User: The target is a DNA-binding response regulator of the OmpR family from Sphingomonas, possibly just one domain of it.

Target sequence: MVVTLGGKRILVIEDEYYIAADLKRALLREGAVVLGPFNTVAIGLAAATVEPIDVAVVDVNLEGTPSFPIADVLSARGVPYLFLTGYDGITMPDGYRAHPRLAKPFTMEVVLDTLRDLVCPEVAL

Starting nanobody, numbered sequentially: QVQLVESGGGLVQAGGSLRLSCAASGSISSDALAGWYRQAPGKQRELVAAIVSEGRTFYADSVKGRFTLSRDNAKNTVYLQMNSLKPEDTAVYYCNVYDDEQYWGQGTQVTVSS

Predicted structure:
């Protein structure tokens, strides 16, 4: 079975303009519904709380503020997510280490492949 | 290019009510997020309530059940009905619209006295 992102509702939390634009463009090309990109914890948290979401891409650092409250809501709702990490000083707490992470810089193909795996993990097994 | 004008703030006794209005000028997409933030003296600005999509509304835990956010698309206006007000609700309230970019109002003071 071919796993696609078509019709999936994908939350994007990213404050870096060019990365956010590239993510949105790539996801729209796949036929996904893009929620965001959102560049603050407050707006991202509101969306993560109330929106129907199939999968999320969450930058760990939003202008120096960790995005872990967003990840906590997604986990509580059973929404799978991918972290984007940088080289900065934000340390990942142990409770988040089981989730997929992609360090910057990354290719869009790797992001898309990771998201496809997250929306259909049982099919890949 | 969107301008936001807040109104409806003021002084009210605890247990009272206020209705804040935020009128937008300019073009806003039907899926734009709209809501209210507040900032108390010496504190960071916090999200109070937002209409996110298709009428789905987020409320901060501290205001759930007391505040109601609504939108009148014909008037291009967002309302925050604030009931059962507490002294802890004292803050400057800011309208916010997220439509590819963030837009902010000037702020309206809400003061709740004991």
């Amino acid at each position: 079975m071919v796993v696609t992102l078509g019709g999936k509702r994908i939350l994007v939390i990213e404050d870096e303009y060019y990365i956010a634009a590239d993510l949105k463009r790539a996801l729209l090309r796949e036929g996904a519904v893009v929620l965001g990109p959102f560049n603050t914890v407050a707006i991202g948290l509101a969306a993560a709380t109330v929106e129907p979401i199939d999968v999320a891409v969450v930058d760990v650092n939003l202008e120096g503020t960790p995005s872990f409250p967003i990840a906590d809501v997604l986990s509580a709702r059973g929404v799978p997510y991918l972290f984007l990490t940088g080289y900065d000083g934000i340390t990942m707490p142990d409770g988040y280490r089981a989730h997929p992470r992609l360090a910057k810089p990354f290719t869009m193909e790797v992001v898309l492949d990771t998201l496809r795996d997250l929306v259909c993990p049982e099919v890949a097994l | 290019q969107v301008q936001l004008v807040e109104s409806g703030g003021g002084l009210v006794q605890a247990g009272g009510s206020l209705r804040l209005s935020c009128a937008a000028s300019g073009s806003i997409s039907s899926d734009a997020l709209a809501g209210w933030y507040r900032q108390a003296p010496g504190k960071q600005r916090e999200l109070v309530a937002a209409i996110v999509s298709e009428g789905r509304t987020f409320y901060a835990d501290s205001v759930k059940g007391r505040f109601t956010l609504s939108r009148d698309n014909a008037k291009n206006t967002v309302y925050l009905q604030m009931n059962s007000l507490k002294p802890e609700d004292t803050a400057v309230y800011y309208c916010n619209v997220y439509d590819d970019e963030q837009y902010w109002g000037q702020g309206t003071q809400v003061t709740v006295s004991s």

Reply: All structures here are predicted, and every verdict on binding is calculated from them rather than measured.

User: The first round changes the binder's valine 52 to leucine, phenylalanine 58 to asparagine and tyrosine 98 to leucine. On the target, Val52 touches Val50 and Glu51, while Phe58 rests on Ala46, Thr49 and Val50. Tyr98 contacts Phe38 and Ile43 and hydrogen-bonds to the Pro37 backbone. What happens?

Reply: The variant is predicted to bind far more weakly than the starting design, which remains our reference. No reliable pose emerges, and the mutations cannot be judged separately.

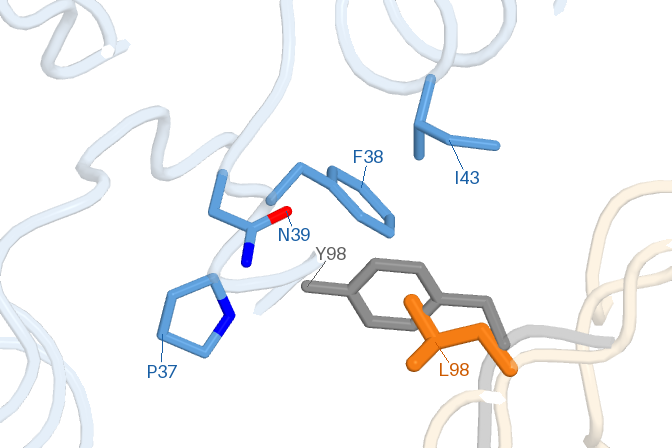
Tyrosine 98 to leucine, overlaid on the reference pose near Pro37, Phe38 and Ile43, with the old side chain gray, the new one orange and target residues blue. Here and below, any dashes link polar atoms that lie close in one sampled model; the description keeps to bonds found in a majority of the models.

User: What about threonine 57 to proline, in CDR2? Thr57 only grazes the target's Val50.

Reply: The calculation strongly disfavors it and finds no dependable placement. Proline restricts the backbone and lacks an amide hydrogen, so it may distort the loop between the binder's Arg56 and Phe58.

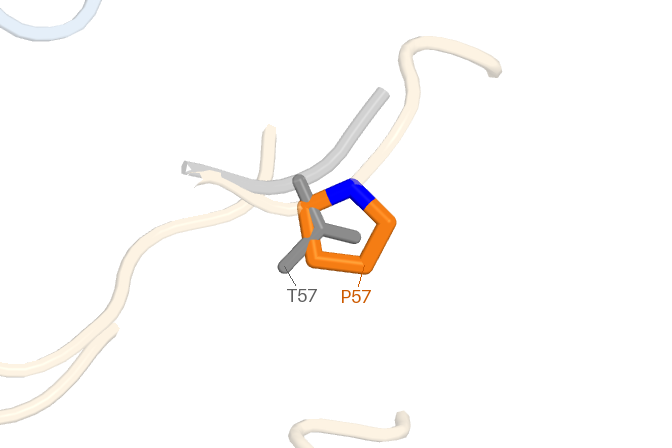
Threonine 57 to proline, overlaid on the reference pose, with no target residue close enough to draw.

User: And serine 53 to valine? Ser53 hydrogen-bonds to the target's Glu51.

Reply: Predicted binding is weaker, with an uncertain pose. Valine has no hydroxyl to offer the carboxylate, which probably accounts for some of the loss.

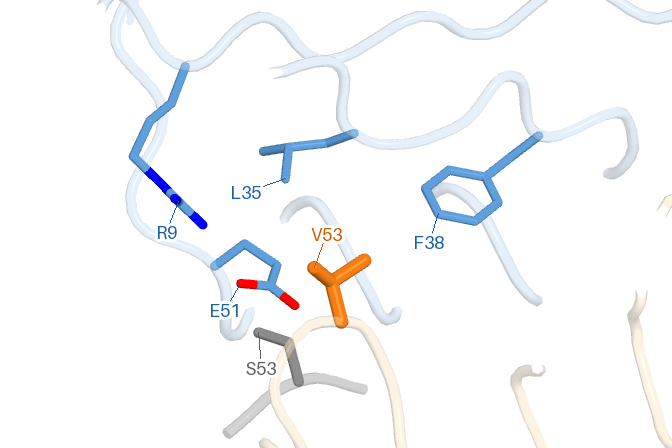
Serine 53 to valine, near the target's Arg9 and Glu51.

User: Next is phenylalanine 58 to leucine, where the ring lies against the target's Ala46, Thr49 and Val50.

Reply: This is heavily disfavored in the calculation, and the complex is not placed with confidence. Leucine is also hydrophobic, so the shape of the flat ring seems to matter on this helix end.

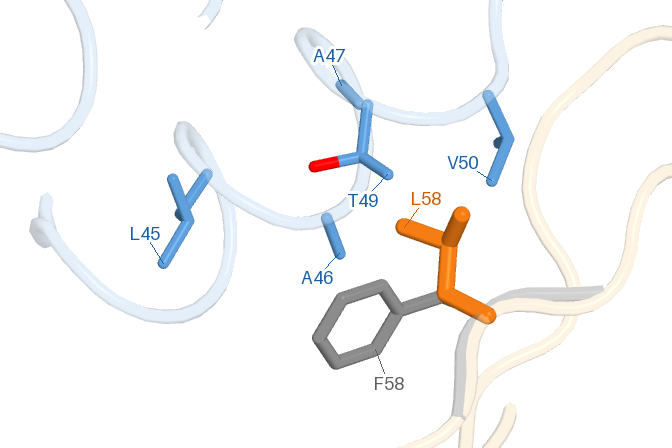
Phenylalanine 58 to leucine, overlaid on the reference pose beside Ala46, Thr49 and Val50.

User: Suppose we combine leucine 33 to proline, serine 53 to arginine and phenylalanine 58 to tyrosine. The old residues meet the target's Phe38, Glu51 and Ala46 patch, respectively.

Reply: Much weaker binding is predicted, without a trustworthy pose. Tyrosine preserves the ring, but the accompanying mutations hide whether it is tolerated.

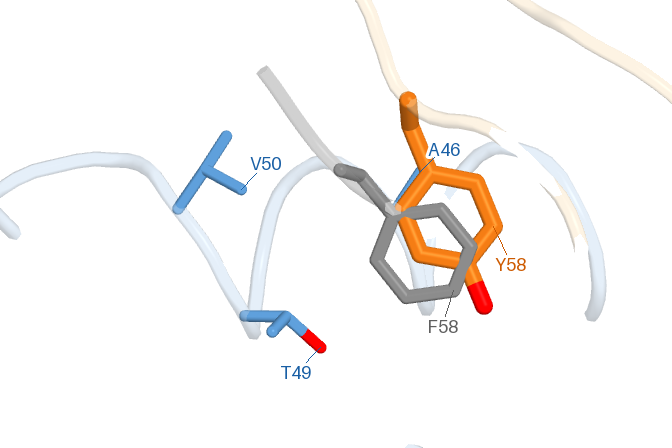
Phenylalanine 58 to tyrosine, beside the target's Ala46, Thr49 and Val50.

User: How about arginine 56 to serine, phenylalanine 58 to tryptophan and tyrosine 98 to leucine? Arg56 forms a salt bridge with the target's Glu51, lies against Val50 and Pro52, and sits near the like-charged Arg9. Phe58 covers the Ala46 patch, and Tyr98 touches Phe38.

Reply: The calculation disfavors the set by a wide margin and leaves the pose unsettled. Serine cannot make that salt bridge, although any of these mutations could contribute.

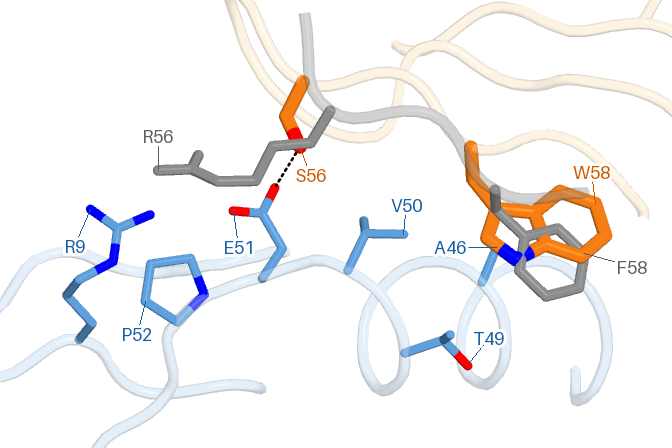
Phenylalanine 58 to tryptophan and arginine 56 to serine, near the target's Ala46, Val50 and Glu51.

User: What does valine 52 to lysine do? Val52 sits against the target's Val50 and Glu51.

Reply: It is predicted to bind more weakly. Lys52 makes a salt bridge with Glu51 but also approaches the target's positive Arg9. The pose shifts, and the binder loses Ser53's hydrogen bond and Tyr37's contact with target Ala42. The new charge pair apparently does not repay that disruption.

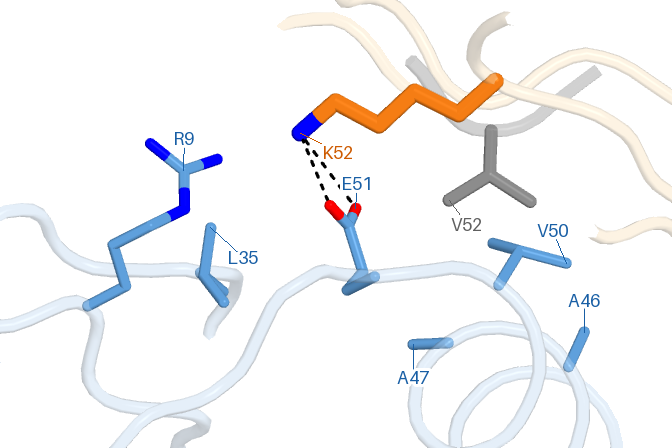
Valine 52 to lysine, among the target's Arg9, Val50 and Glu51.

User: Now take leucine 33 to tryptophan, phenylalanine 58 to alanine and aspartate 100 to glutamate. Leu33 touches target Phe38, Phe58 covers the Ala46 patch, and Asp100 brushes Lys24.

Reply: The combination is disfavored by the calculation. Trp33 reaches Phe38, Ala47 and Glu51, Ala58 keeps Thr49 and Val50 but loses Ala46, and Glu100 has no consistent partner. The binder's Tyr98 also lets go of Pro37 and Ile43. A pose can therefore survive without the ring at 58, perhaps with help from Trp33.

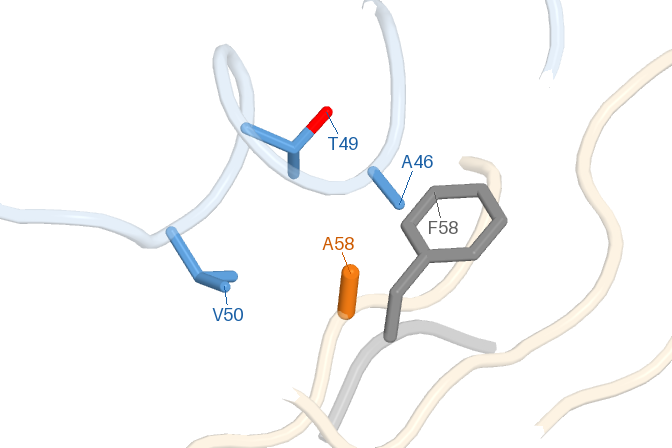
Phenylalanine 58 to alanine, beside the target's Ala46, Thr49 and Val50.

User: What of tyrosine 98 to leucine alone? This CDR3 residue bonds to the target's Pro37 backbone and touches Phe38 and Ile43.

Reply: Predicted binding becomes far weaker, and no convincing pose remains. Leucine is shorter and has no hydroxyl, which suggests that this reference depends on the tyrosine's hold on the target loop.

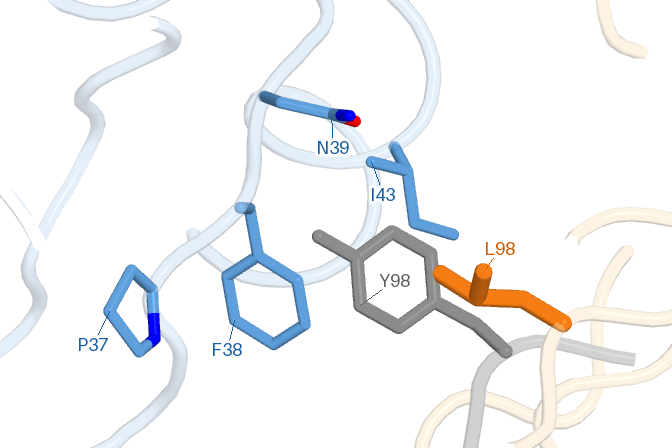
Tyrosine 98 to leucine, near the target's Pro37, Phe38 and Ile43.

User: Consider serine 53 to arginine, arginine 56 to lysine and tyrosine 98 to arginine. Ser53 and Arg56 engage target Glu51, while Tyr98 lies on Phe38 and Ile43.

Reply: Together they are sharply disfavored in the calculation, with no reliable pose. Added positive charge may suit neither Arg9's neighborhood nor the hydrophobic Phe38, but no single cause is isolated.

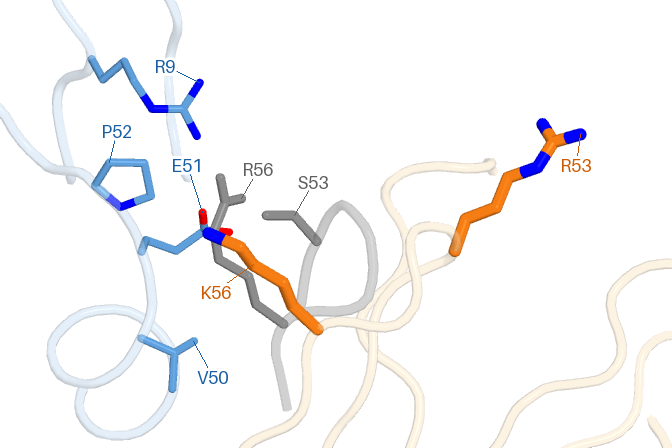
Arginine 56 to lysine and serine 53 to arginine, overlaid on the reference pose near Arg9 and Glu51.

User: And serine 53 to asparagine, replacing the hydroxyl that bonds to target Glu51?

Reply: The prediction is for weaker binding. Asn53 hydrogen-bonds to Glu51, now also through a backbone bond, but the binder's Tyr37 loses Ala42 and its Tyr98 loses Ile43. Since valine also fares worse, this site may need a residue that is both small and polar.

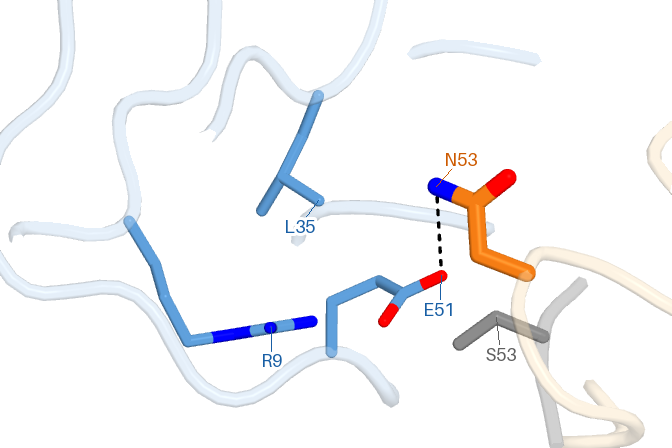
Serine 53 to asparagine, near the target's Arg9, Leu35 and Glu51.

User: This round has arginine 56 to lysine, phenylalanine 58 to isoleucine and aspartate 100 to asparagine. The originals pair with target Glu51, cover the Ala46 patch and skim Lys24, respectively.

Reply: The variant is expected to bind much more weakly, and its placement is uncertain. Lysine retains the charge, and losing the ring could be enough, as with Leu58, though that is untested here.

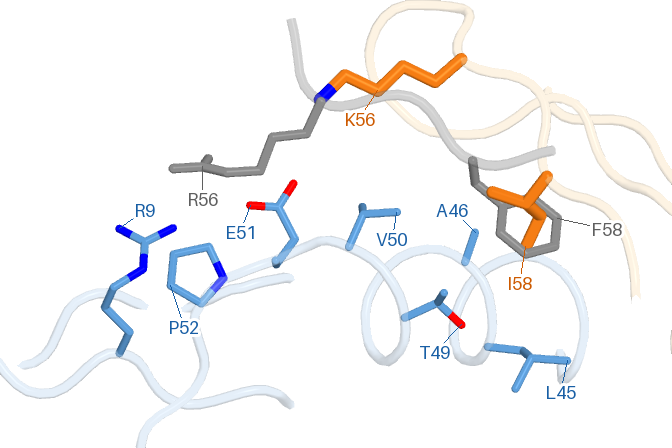
Phenylalanine 58 to isoleucine and arginine 56 to lysine, near the target's Ala46, Val50 and Glu51.

User: What about just arginine 56 to leucine? Arg56 pairs with target Glu51 and lies along Val50 and Pro52, near Arg9.

Reply: The calculation strongly disfavors it and gives no firm pose. The salt bridge seems to be worth more than any relief from repulsion by Arg9.

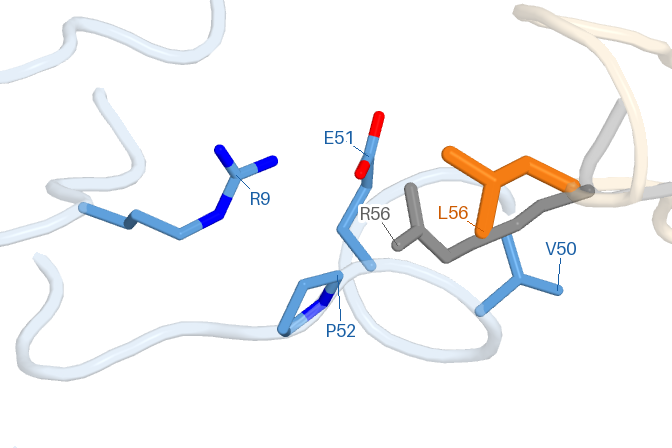
Arginine 56 to leucine, overlaid on the reference pose near Val50, Glu51 and Pro52.

User: Then come leucine 33 to phenylalanine, valine 52 to histidine and phenylalanine 58 to valine. Leu33 meets target Phe38, and both Val52 and Phe58 touch Val50.

Reply: Far weaker binding is predicted, again without a credible pose. Reshaping both sides of the Val50 contact may be responsible, and Phe33 cannot be assessed separately.

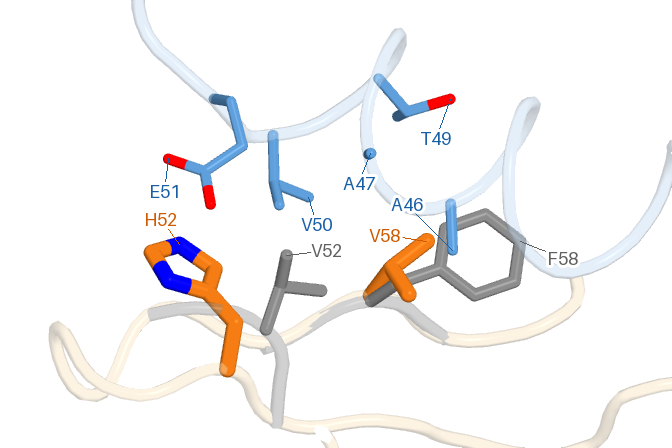
Phenylalanine 58 to valine and valine 52 to histidine, around the target's Ala46, Val50 and Glu51.

User: How does threonine 57 to methionine fare, given Thr57's faint contact with target Val50?

Reply: It is predicted to bind more tightly and becomes the reference. Met57 itself still hardly reaches Val50, but neighboring Arg56 now lies against Glu51 and is clear of Arg9. The benefit may be indirect, through the way the loop sits.

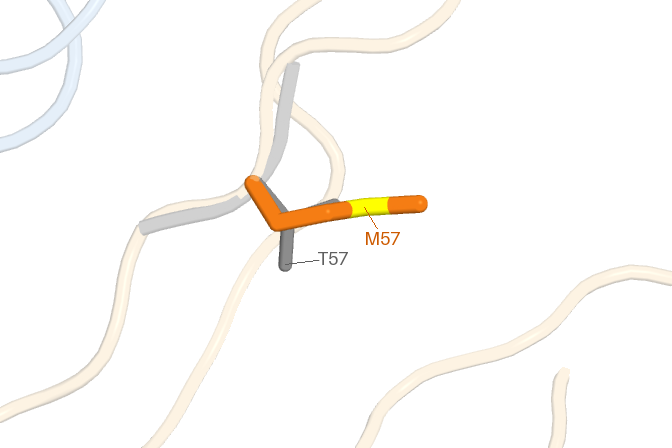
Threonine 57 to methionine, with no target residue close enough to draw.

User: With Met57 in place, what about valine 52 to leucine? Val52 now touches the target's Ala46, Ala47, Val50 and Glu51.

Reply: It is strongly disfavored by the calculation. Leu52 keeps the same partners, the binder's Leu47 gains Ile43, and Ser53 adds hydrogen bonds to Arg9 and Glu51. These contacts do not explain the loss.

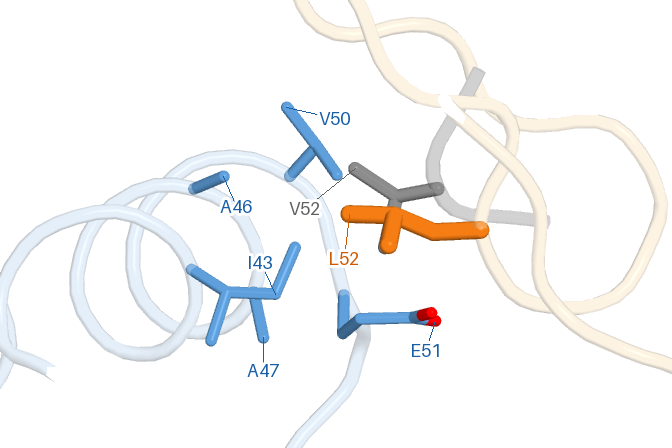
Valine 52 to leucine, among the target's Ala46, Ala47, Val50 and Glu51.

User: Next are leucine 33 to tyrosine, phenylalanine 58 to isoleucine and tyrosine 98 to phenylalanine. Leu33 and Tyr98 share target Phe38, Tyr98 bonds to Pro37, and Phe58 rests on Ala46 and Thr49.

Reply: Binding is predicted to be much weaker, with no secure pose. The ring at 58 and the hydroxyl at 98 disappear together, so this says little about Tyr33.

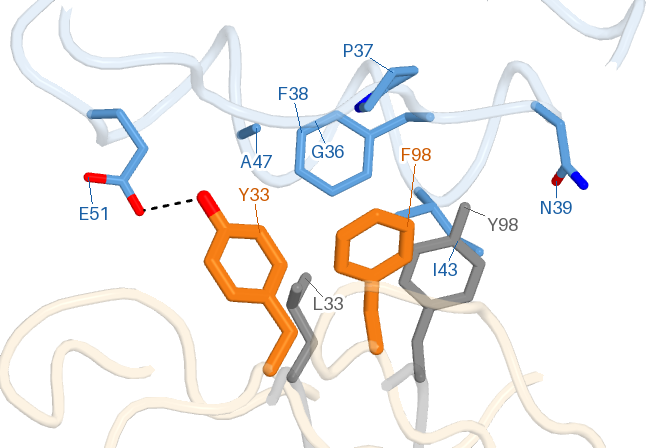
Tyrosine 98 to phenylalanine and leucine 33 to tyrosine, near the target's Gly36, Pro37 and Phe38.

User: And arginine 56 to tyrosine? Arg56 holds target Glu51 by a salt bridge and also touches Val50 and Pro52.

Reply: The calculation heavily disfavors it. The nanobody adopts a different pose, with Tyr56 bonding to the backbone of target Asp15 and Tyr17 and touching Ala20, Pro37 and Asn39. As with leucine, removing the charge seems to release an anchor.

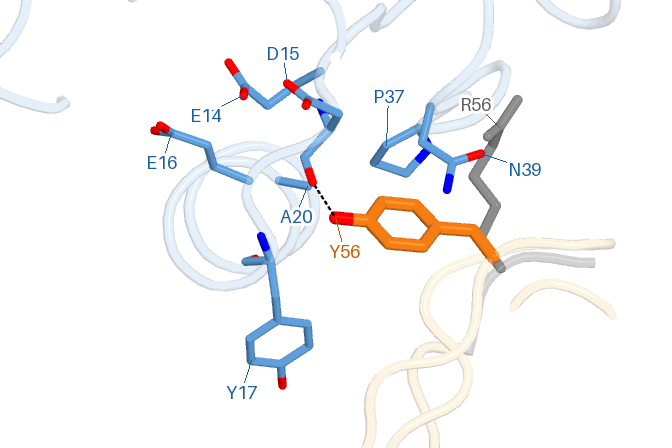
Arginine 56 to tyrosine, with the old binder overlaid on the new pose near Asp15, Tyr17 and Pro37.

User: What about leucine 33 to tyrosine, valine 52 to leucine and tyrosine 98 to leucine? Leu33 touches target Phe38, Val52 meets Ala46, Ala47, Val50 and Glu51, and Tyr98 holds Pro37, Phe38 and Ile43.

Reply: This combination is predicted to bind more tightly and becomes the reference. Tyr33 lies on Gly36 and Phe38 and hydrogen-bonds to the Gly36 backbone. Leu52 keeps the valine's partners, while Leu98 retains only Phe38. Elsewhere, the binder's Asp100 gains a salt bridge with Lys24, Leu47 reaches Ile43, Ser53 adds a backbone bond with Glu51, and Phe58 loses Thr49.

Each leucine was strongly disfavored alone, so the mutations appear to depend on context. Tyr33 may take over Tyr98's grip on the target loop, but no variant isolates it.

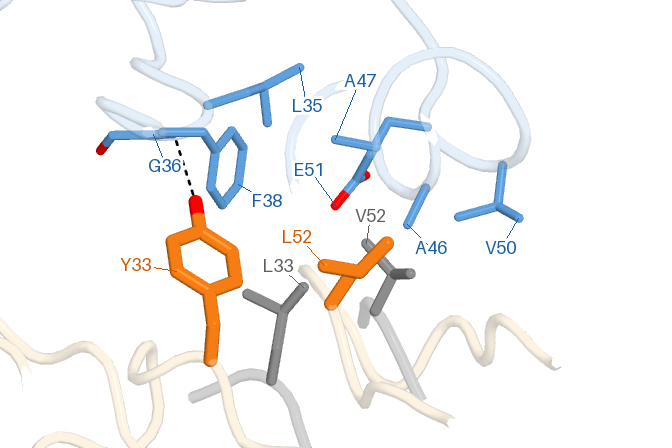
Valine 52 to leucine and leucine 33 to tyrosine, near the target's Gly36, Phe38, Val50 and Glu51.

User: Which design is best overall?

Reply: The latest reference, carrying Tyr33, Leu52, Met57 and Leu98. It is predicted to bind far more tightly than the start, with a confidently modelled interface.

Final sequence: QVQLVESGGGLVQAGGSLRLSCAASGSISSDAYAGWYRQAPGKQRELVAAILSEGRMFYADSVKGRFTLSRDNAKNTVYLQMNSLKPEDTAVYYCNVLDDEQYWGQGTQVTVSS

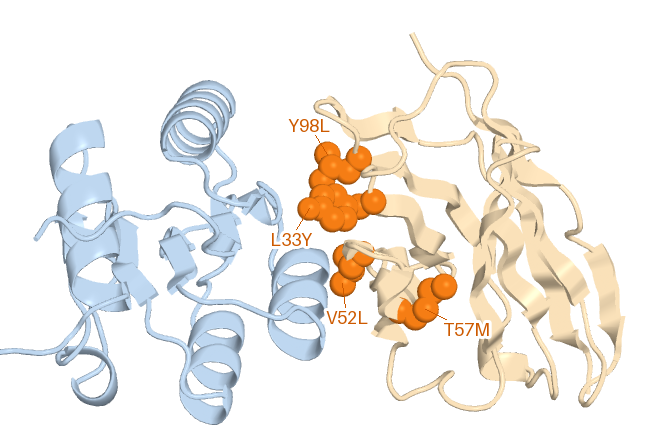
The final complex, with the target pale blue, the binder pale orange and side chains that differ from the start as orange spheres.

User: So what does this target want from a binder?

Reply: The predictions favor hydrophobic cover over the target's helix from Ala42 to Val50, supplied by the binder's Leu47, an aliphatic residue at 52 and phenylalanine at 58. Target Glu51 is best served by a small hydrogen-bonding serine at 53 and arginine at 56. In the final model, the binder's Glu54 and Asp100 also pair with target Arg9 and Lys24.

Around target Phe38, the favored designs have hydrophobic side chains at 33 and 98, one of them a tyrosine that bonds to the loop's backbone. Methionine is favored at 57, probably for its effect on CDR2.

The calculations argue against proline at 57, lysine at 52, larger residues at 53, and replacing Arg56 or Phe58. Leucine at 52 or 98 is disfavored alone, and is favored only when both come together with Tyr33 in the Met57 design.